User: The target is inner membrane lipoprotein YiaD from Capnocytophaga ochracea.

Target sequence: MDRTYFKTGSDELTEGSEQQLKNIVAILKAYPKAAIRLGGYTDNTGSVEGNKKLSERRANSVLNKLVALGANKAQLSAQGYGAEHPLCPANDTPECKAKNRRIDIRLTAK

Starting nanobody sequence: QVQLVETGGGLVQAGGSLRLSCATSGFTFSNYDMGWYRQAPGKERELVASISRDGSTIYADSVKGRFTISRDNAKNTISLEMNSLKPDDTAVYYCNILFLLFGGGNNWGQGTQVTVSS

Predicted complex (target, then binder):
Amino acid sequence: MDRTYFKTGSDELTEGSEQQLKNIVAILKAYPKAAIRLGGYTDNTGSVEGNKKLSERRANSVLNKLVALGANKAQLSAQGYGAEHPLCPANDTPECKAKNRRIDIRLTAK
Amino acid sequence: QVQLVETGGGLVQAGGSLRLSCATSGFTFSNYDMGWYRQAPGKERELVASISRDGSTIYADSVKGRFTISRDNAKNTISLEMNSLKPDDTAVYYCNILFLLFGGGNNWGQGTQVTVSS
């Protein structure tokens, strides 16, 4: 099972992520009216402002990779949410924090 | 804690049908878009179908017209109805919150095996 995640404090993706990005590009090409918003999130370590900036950089990094793989930029947007909306609200153990470090997607239509 | 439990897999002949179910807990299900993924031996896990919180659906080309994703926000479940199954659909099927590559840590369930014989 591949595990794909950002390192703490980094906007670098792991190598196993590229095939999943290609699959998303193929879906976007098949659905030209669909749009995807990429939402970046952090755990609760670091400052509020720093986490928002880091999460936005991570979301934009993914957006740029999708465009490089052939996605239409008009179908994509990115936003950083920092430590907002934790998937694991306790934010206490390394495992809980890892759940909160994520990129989600939201399907939208024009 | 996020939990995802897949059921409904099995052995079926080509042309047959299966219905997969995914029970979820530990998060506010109605606030998230959801997806079914699959992983065949020696291949990467791929998104098969997705359903937004508003009910909009997207399918991989390989399953369009044969698979139907649905959700039940009252029961916190998603389902995948699979018709006209082909040997190429053989894989372990997983559900999860819809995300590109990164699902808030390792939340994957055990999956459910689907095997389609020719």
């Amino acid at each position: 099972m591949d595990r794909t995640y950002f390192k703490t404090g980094s906007d670098e993706l792991t190598e196993g992520s590229e095939q999943q990005l290609k699959n998303i590009v193929a879906i976007l090409k098949a659905y030209p009216k669909a749009a995807i918003r990429l939402g970046g999130y952090t755990d609760n370590t670091g400052s509020v402002e720093g986490n928002k900036k880091l999460s936005e950089r991570r979301a934009n990094s993914v957006l740029n990779k999708l465009v490089a793989l052939g996605a239409n930029k008009a179908q994509l947007s990115a936003q950083g949410y920092g430590a907002e909306h934790p998937l694991c609200p306790a934010n206490d153990t390394p495992e809980c924090k890892a759940k909160n470090r994520r990129i989600d997607i939201r399907l939208t239509a024009k | 804690q996020v939990q995802l439990v897949e059921t409904g897999g099995g052995l079926v002949q080509a042309g047959g049908s299966l219905r997969l179910s995914c029970a979820t807990s530990g998060f506010t299900f109605s606030n998230y878009d959801m997806g079914w993924y699959r992983q065949a031996p020696g291949k990467e896990r791929e998104l098969v179908a997705s359903i937004s919180r508003d009910g909009s659906t997207i399918y991989a080309d390989s399953v369009k017209g044969r698979f139907t994703i649905s959700r039940d926000n009252a029961k916190n479940t998603i389902s995948l109805e699979m018709n006209s199954l082909k040997p190429d659909d053989t894989a372990v099927y997983y559900c999860n919150i819809l995300f590109l590559l990164f699902g808030g840590g390792n939340n994957w369930g055990q999956g459910t095996q689907v095997t389609v014989s020719s």

Reply: All structures and effects on binding described here are computed predictions, not laboratory measurements.

User: Numbering each chain sequentially, what do the binder swaps p.Ile58Ser and p.Phe102Trp do?

Reply: Ile58 in CDR2 rests against target Tyr31 and Leu107, while Phe102 in CDR3 meets target Tyr5, Phe6, Leu13, Ser17, Val62 and Ile103. The variant is computed to be unfavorable, so the starting design remains the incumbent, the best so far. No reliable pose emerges. Serine may offer too little nonpolar surface, or tryptophan too much bulk.

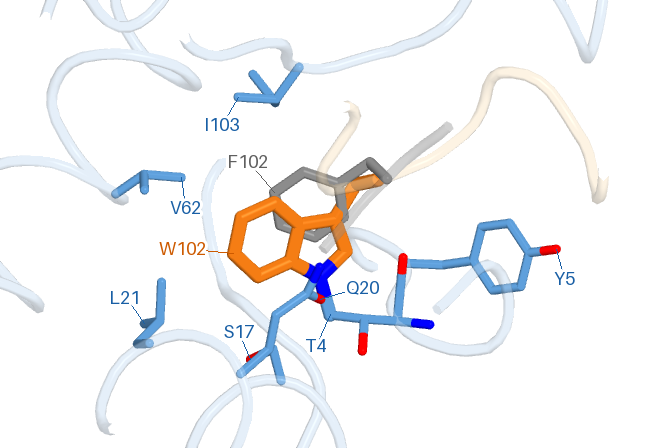
The p.Phe102Trp swap, old side chain gray and new orange, with target residues including Tyr5, Val62 and Ile103 in blue. Only one of the repeated predictions is pictured each time, with dashes for its possible hydrogen bonds; the discussion ignores those that don't recur across predictions.

User: What about p.Ile58Asn alone?

Reply: Replacing the isoleucine beside target Tyr31 and Leu107 this way is expected to hurt. The binder cannot be placed with confidence, but a polar amide probably makes a poor partner for an aromatic ring and a leucine.

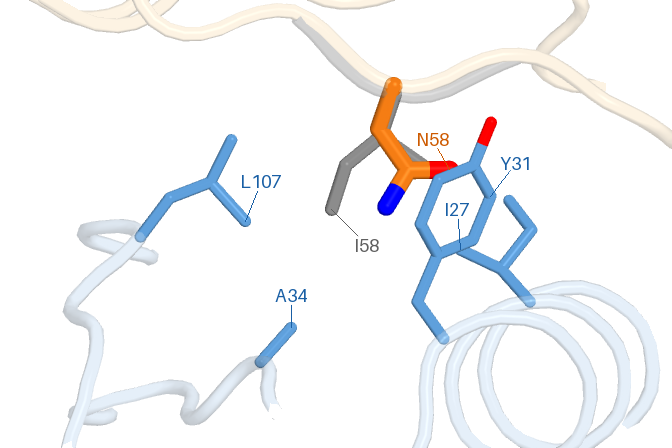
The p.Ile58Asn swap, overlaid on the earlier pose, near target Ile27, Tyr31, Ala34 and Leu107.

User: And p.Leu98Lys with p.Asn107Gln?

Reply: Both lie in CDR3, where Leu98 contacts target Ile105 and Leu107, and Asn107 grazes target Leu87 and Lys99. This variant is inferior by the score, and its pose is uncertain. A charge against hydrophobic side chains is a plausible cause, though neither swap is isolated.

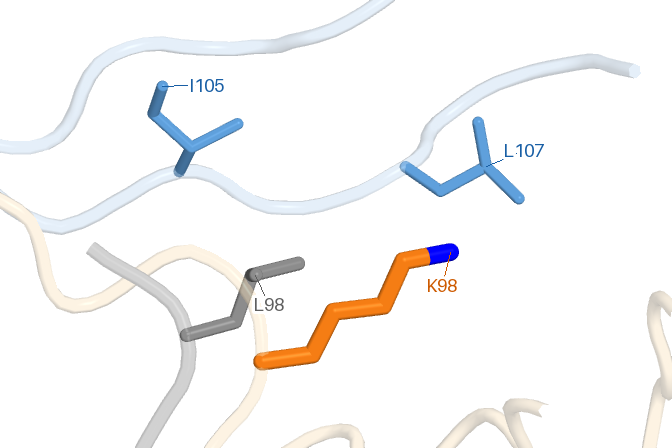
The p.Leu98Lys swap beside target Ile105 and Leu107.

User: How do p.Ser56Arg and p.Phe99Thr fare?

Reply: Ser56 in CDR2 has no consistent contact, and Phe99 in CDR3 only brushes target Ile103, Asp104 and Ile105. The pair is computed to be favorable and enters the incumbent. Arg56 hydrogen-bonds to the backbone of target Leu107, and Thr99 to that of target Ile103. Binder Leu100 gains target Tyr5 and Gln20, and binder Phe102 also reaches Gln20. Both new side chains seem to satisfy backbone groups along one target strand, so either could be responsible.

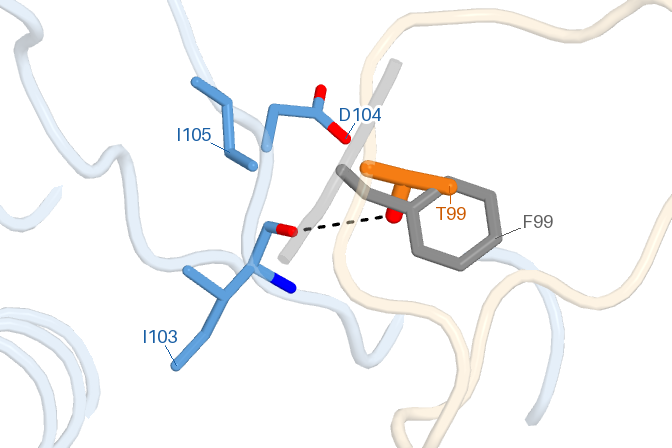
The p.Phe99Thr swap beside target Ile103, Asp104 and Ile105.

User: What happens with p.Leu98Asn?

Reply: In the incumbent, Leu98 forms a backbone-to-backbone hydrogen bond with target Ile105 and lies against both it and target Leu107. The swap is expected to hurt and is dropped. Asn98 only skims Ile105. Binder Thr99 loses its hydrogen bond and Leu100 its newly gained contacts, although there are gains, including a backbone bond from binder Phe102 to target Ile103. Leucine's nonpolar bulk probably holds CDR3 against the strand.

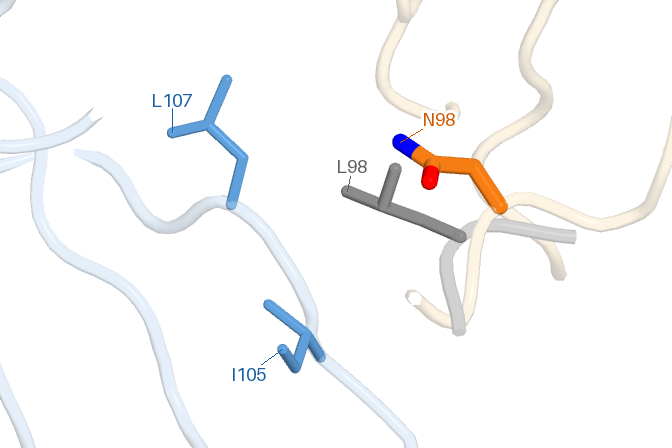
The p.Leu98Asn swap beside target Ile105 and Leu107.

User: What about p.Tyr32Gly and p.Asp33Thr in CDR1?

Reply: Tyr32 touches target Leu87 and hydrogen-bonds to the backbone of target His85. Asp33 touches target Arg106 and bonds to the backbone of target Leu107. By the score the variant is about level, so the incumbent stays. Gly32 has no lasting contact, but Thr33 keeps the Leu107 bond. As the pose shifts, binder Gln1 reaches target Cys88, and binder Leu47 and Ile58 reach target Ile27, perhaps offsetting the losses.

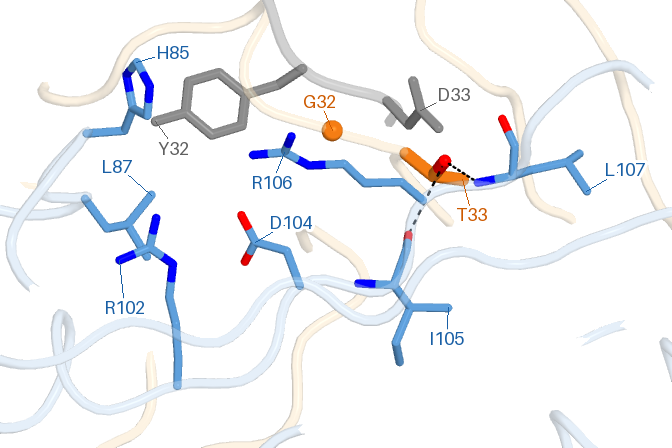
The p.Tyr32Gly and p.Asp33Thr swaps near target His85, Leu87, Arg106 and Leu107.

User: And p.Ile58Gly with p.Tyr59Phe?

Reply: Ile58 covers target Tyr31 and Leu107, and its neighbor Tyr59 bonds to Tyr31 through its own backbone. The combination is computed to be strongly unfavorable, with no dependable pose. Phenylalanine could in principle keep a backbone bond, so suspicion falls more on glycine, which removes a side chain and adds flexibility.

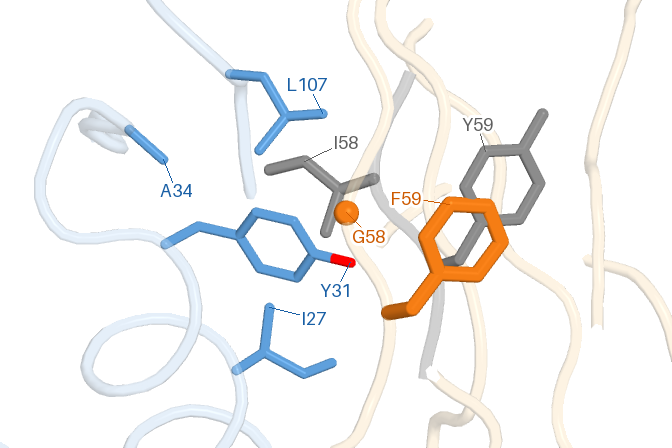
The p.Ile58Gly and p.Tyr59Phe swaps near target Ile27, Tyr31, Ala34 and Leu107.

User: What if p.Arg53Asn, p.Ile58Val and p.Tyr59Lys come together?

Reply: Arg53 in CDR2 sits near target Arg106, another positive charge. Binder Ile58 and Tyr59 both engage target Tyr31, with Ile58 also on target Leu107. The variant is far inferior by the score, and its placement is unresolved. Valine may be too short for this patch, but the other swaps could matter as much.

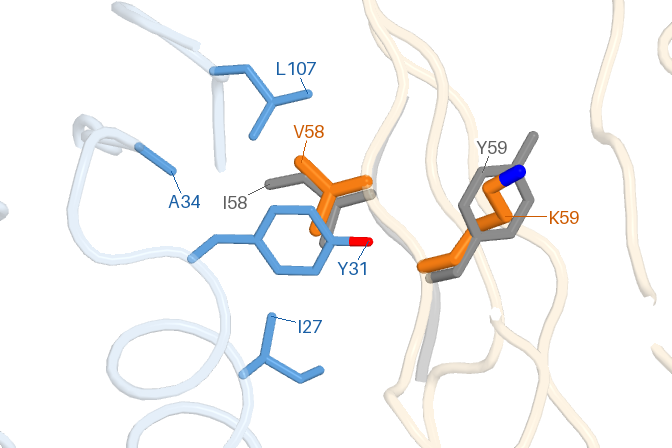
The p.Ile58Val and p.Tyr59Lys swaps near target Ile27, Tyr31, Ala34 and Leu107.

User: How does p.Leu98His compare?

Reply: It replaces the leucine that pairs with the backbone of target Ile105 and nestles against Ile105 and Leu107. The swap is computed to be unfavorable. No trustworthy contacts can be read, but histidine, like asparagine and lysine, probably brings polarity where the strand prefers hydrocarbon.

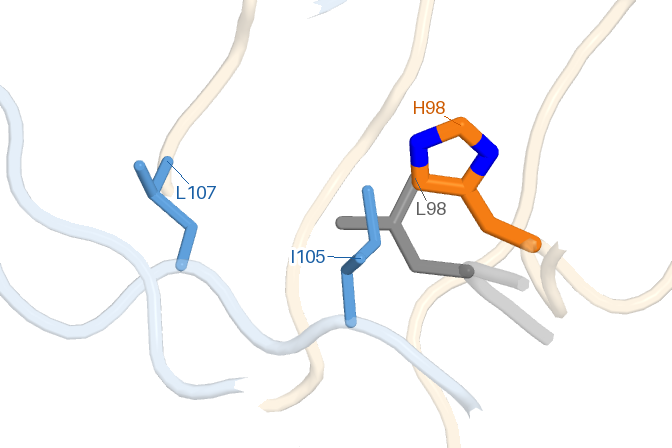
The p.Leu98His swap beside target Ile105 and Leu107.

User: And p.Ile58Glu with p.Leu100Ile?

Reply: Ile58 meets target Tyr31 and Leu107. Leu100 in CDR3 touches target Tyr5, Gln20, Val62, Ile103 and Ile105, and shares a backbone hydrogen bond with Ile103. Together the swaps are expected to hurt badly, and the model settles on no clear pose. Glutamate probably suits the hydrophobic patch poorly, while isoleucine's branch near the backbone might also disturb the fit.

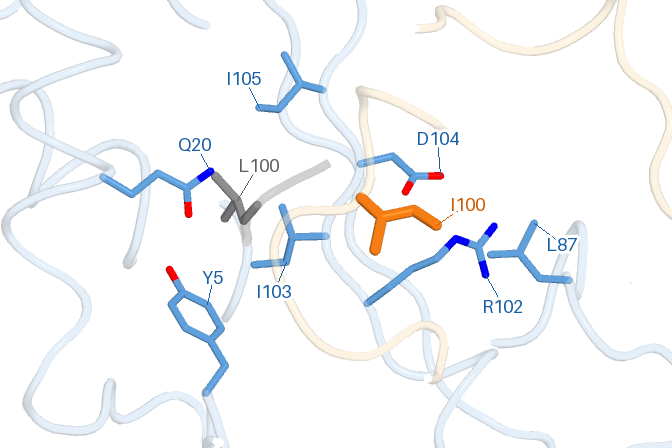
The p.Leu100Ile swap, overlaid on the earlier pose, near target Tyr5, Gln20, Ile103 and Ile105.

User: What do p.Phe27Val, p.Asn31Ser and p.Ile58Leu do?

Reply: Phe27 and Asn31 in CDR1 make no persistent contact, while Ile58 lies on target Tyr31 and Leu107. This variant is superior by the score and becomes the incumbent. Leu58 keeps both partners and adds target Ile27 and Ala34. Binder Val27 brushes target Leu87, and binder Ser31 stays unengaged. Elsewhere, binder Gln1, Val2 and Phe102 gain target Cys88, Leu87 and Leu13, respectively, while binder Leu100 loses target Tyr5. Leucine's shape may fill the hydrophobic patch better, though the CDR1 swaps could share the credit.

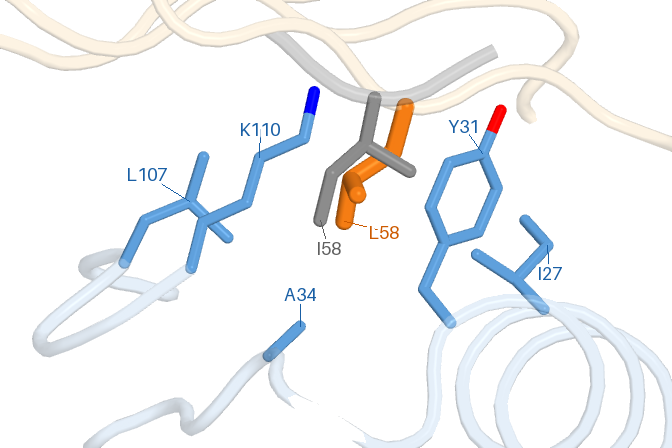
The p.Ile58Leu swap near target Ile27, Tyr31, Ala34 and Leu107.

User: What about p.Arg56Ser with p.Leu58Glu?

Reply: Arg56 bonds to the backbone of target Leu107 and touches target Lys110, while Leu58 spans target Ile27, Tyr31, Ala34 and Leu107. The pair is computed to be highly unfavorable, leaving the pose in doubt. Serine probably lacks arginine's reach, and glutamate again puts charge on a nonpolar surface.

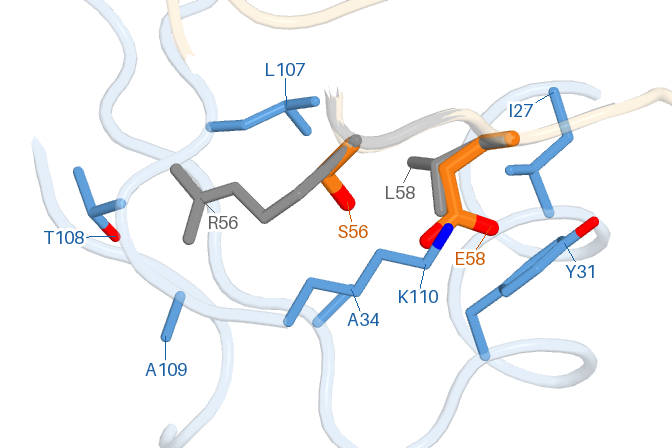
The p.Arg56Ser and p.Leu58Glu swaps, overlaid on the earlier pose, near target Tyr31, Leu107 and Lys110.

User: And p.Leu100Glu with p.Leu101Pro?

Reply: Leu100 now sits among target Ile24, Val62, Ile103 and Ile105, with its backbone bonded to Ile103, and binder Leu101 touches target Gln20. By the score, the variant is markedly inferior. Glu100 merely grazes target Tyr5 and Ile105, while Pro101 contacts target Gln20 and Ile24. Binder Phe102 loses target Leu13, and binder Gly103 loses a backbone bond to target Arg102. Lost hydrophobic packing is a likely cause, though proline may also constrain the loop.

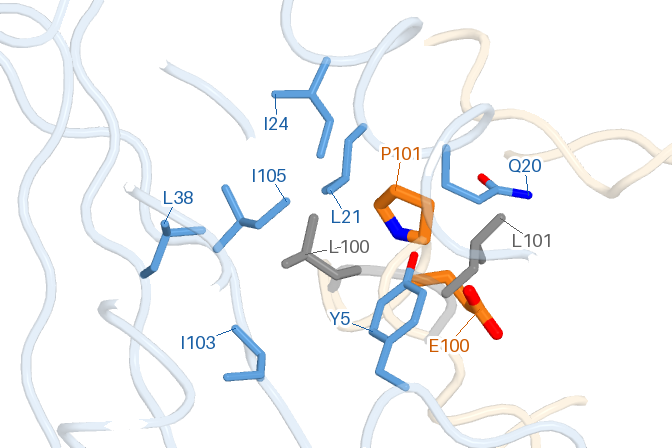
The p.Leu100Glu and p.Leu101Pro swaps near target Tyr5, Gln20, Ile24 and Ile105.

User: What does p.Asp33Ala do alone?

Reply: Asp33 leans on target Arg106 and hydrogen-bonds to the backbone of target Leu107. The swap is expected to hurt greatly, and no convincing pose remains. Threonine keeps that bond in an earlier, level variant, which suggests that a hydrogen-bonding side chain matters more here than negative charge.

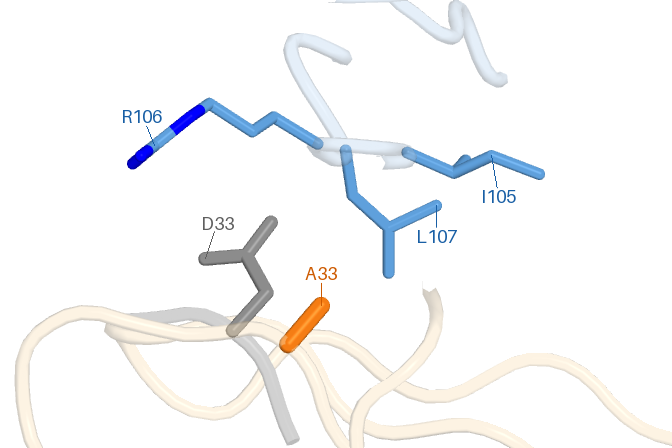
The p.Asp33Ala swap beside target Ile105, Arg106 and Leu107.

User: How about p.Asn107Ser?

Reply: Binder Asn107 rests on target Lys99. The swap is computed to be roughly neutral and is not kept. Serine makes only a glancing contact there. Binder Leu101 gains target Tyr5, while binder Leu100 loses target Val62 and binder Gly103 its bond to target Arg102. The Lys99 contact probably contributes little.

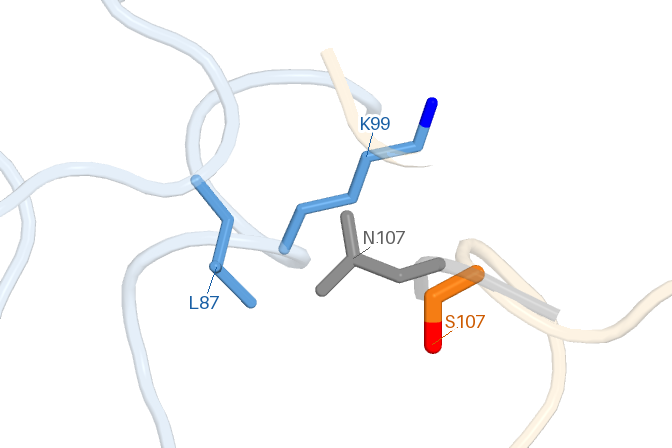
The p.Asn107Ser swap near target Leu87 and Lys99.

User: And p.Arg53Leu, p.Leu100Val and p.Asn106Asp together?

Reply: Binder Arg53 touches target Arg106, and binder Asn106 touches target Asp2. Leu100 engages target Ile24, Val62, Ile103 and Ile105. The variant is far inferior by the score and cannot be positioned reliably. Valine may underfill leucine's space, and aspartate may repel target Asp2, but the effects cannot be separated.

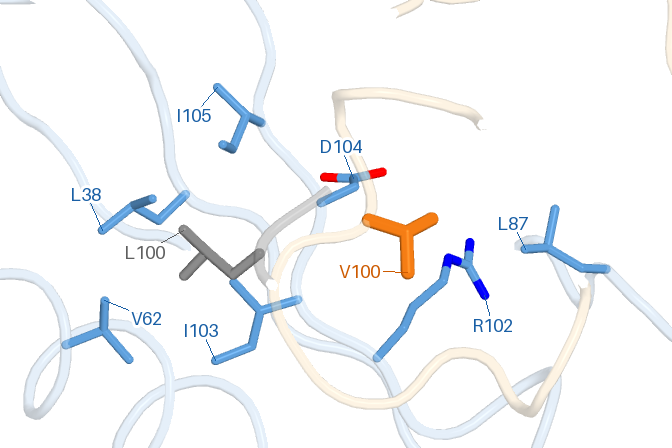
The p.Leu100Val swap, overlaid on the earlier pose, near target Val62, Ile103 and Ile105.

User: What happens with p.Leu101Asn?

Reply: Leu101 in CDR3 lies against Gln20 on a target helix. The swap is expected to help and joins the incumbent. Asn101 only brushes target Ser17, and the pose shifts. Binder Glu44, Arg56 and Leu100 gain packing with target Gln19, Leu107 and Leu21, respectively. Leu100 loses target Val62, and binder Phe102 loses target Ser17 and Leu21. An amide may suit these polar surroundings, but the contacts do not clearly explain the gain.

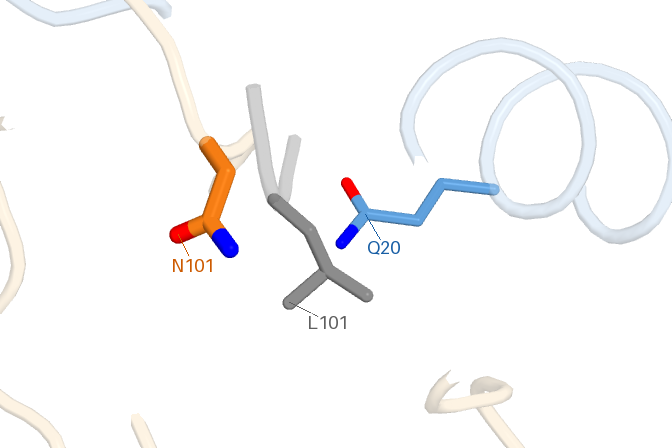
The p.Leu101Asn swap beside target Gln20.

User: What about p.Arg53Ser?

Reply: Arg53 presses against target Arg106 despite their like charges. The swap is expected to make little difference, so the incumbent stands. Ser53 scarcely reaches Arg106, and contacts elsewhere are both gained and lost. Relief from repulsion may balance the lost packing.

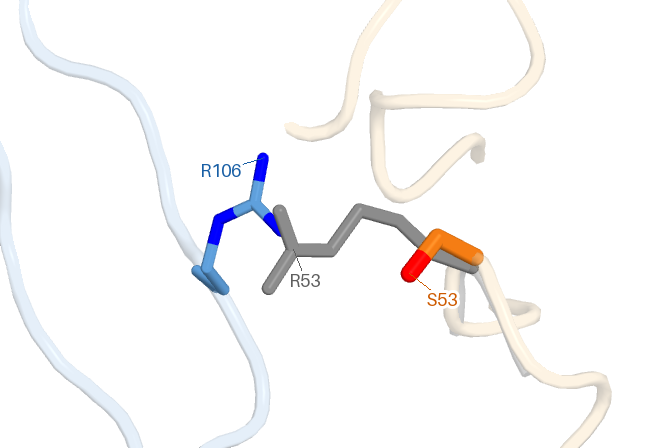
The p.Arg53Ser swap beside target Arg106.

User: Which design is best overall?

Reply: It is the incumbent carrying p.Phe27Val, p.Asn31Ser, p.Ser56Arg, p.Ile58Leu, p.Phe99Thr and p.Leu101Asn. It is far superior to the start by the score, and its interface is predicted with confidence.

Final sequence: QVQLVETGGGLVQAGGSLRLSCATSGVTFSSYDMGWYRQAPGKERELVASISRDGRTLYADSVKGRFTISRDNAKNTISLEMNSLKPDDTAVYYCNILTLNFGGGNNWGQGTQVTVSS

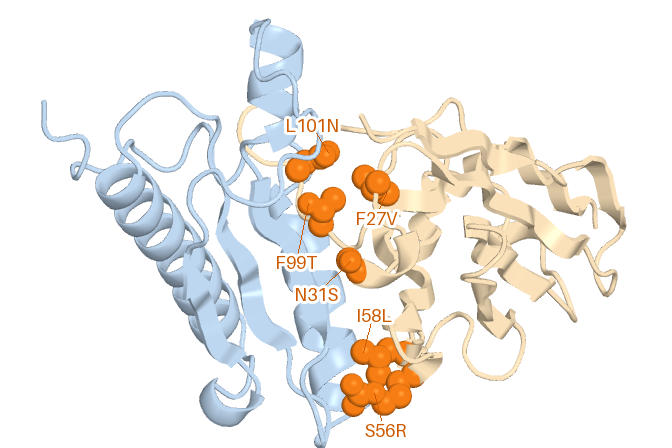
The whole final complex, with the target pale blue, the binder pale orange and side chains that differ from the start as orange spheres.

User: What does this target want from a binder?

Reply: The predictions favor a binder that follows the target strand from Ile103 to Leu107, bonding to its backbone and covering its hydrophobic side chains. Binder Leu98 and Leu100 do both, with Phe102 adding aromatic packing on target Ile103. The case for Leu98 rests on single swaps, whereas Leu100 and Phe102 change only in combinations.

Binder position 58 appears to need a sizable aliphatic side chain against target Ile27 and Tyr31, with leucine in the best design. Binder position 33 favors a side chain able to hydrogen-bond to the backbone of target Leu107. Binder Arg56 and Thr99 are favored as a pair, and asparagine is preferred to leucine at 101, while binder positions 53 and 107 tolerate serine.

The predictions argue against polar or charged side chains at binder positions 58 and 98, and against alanine at 33. With less certainty, because the evidence comes from combined swaps, they also argue against shrinking 58 or 100, or placing a charge at 100.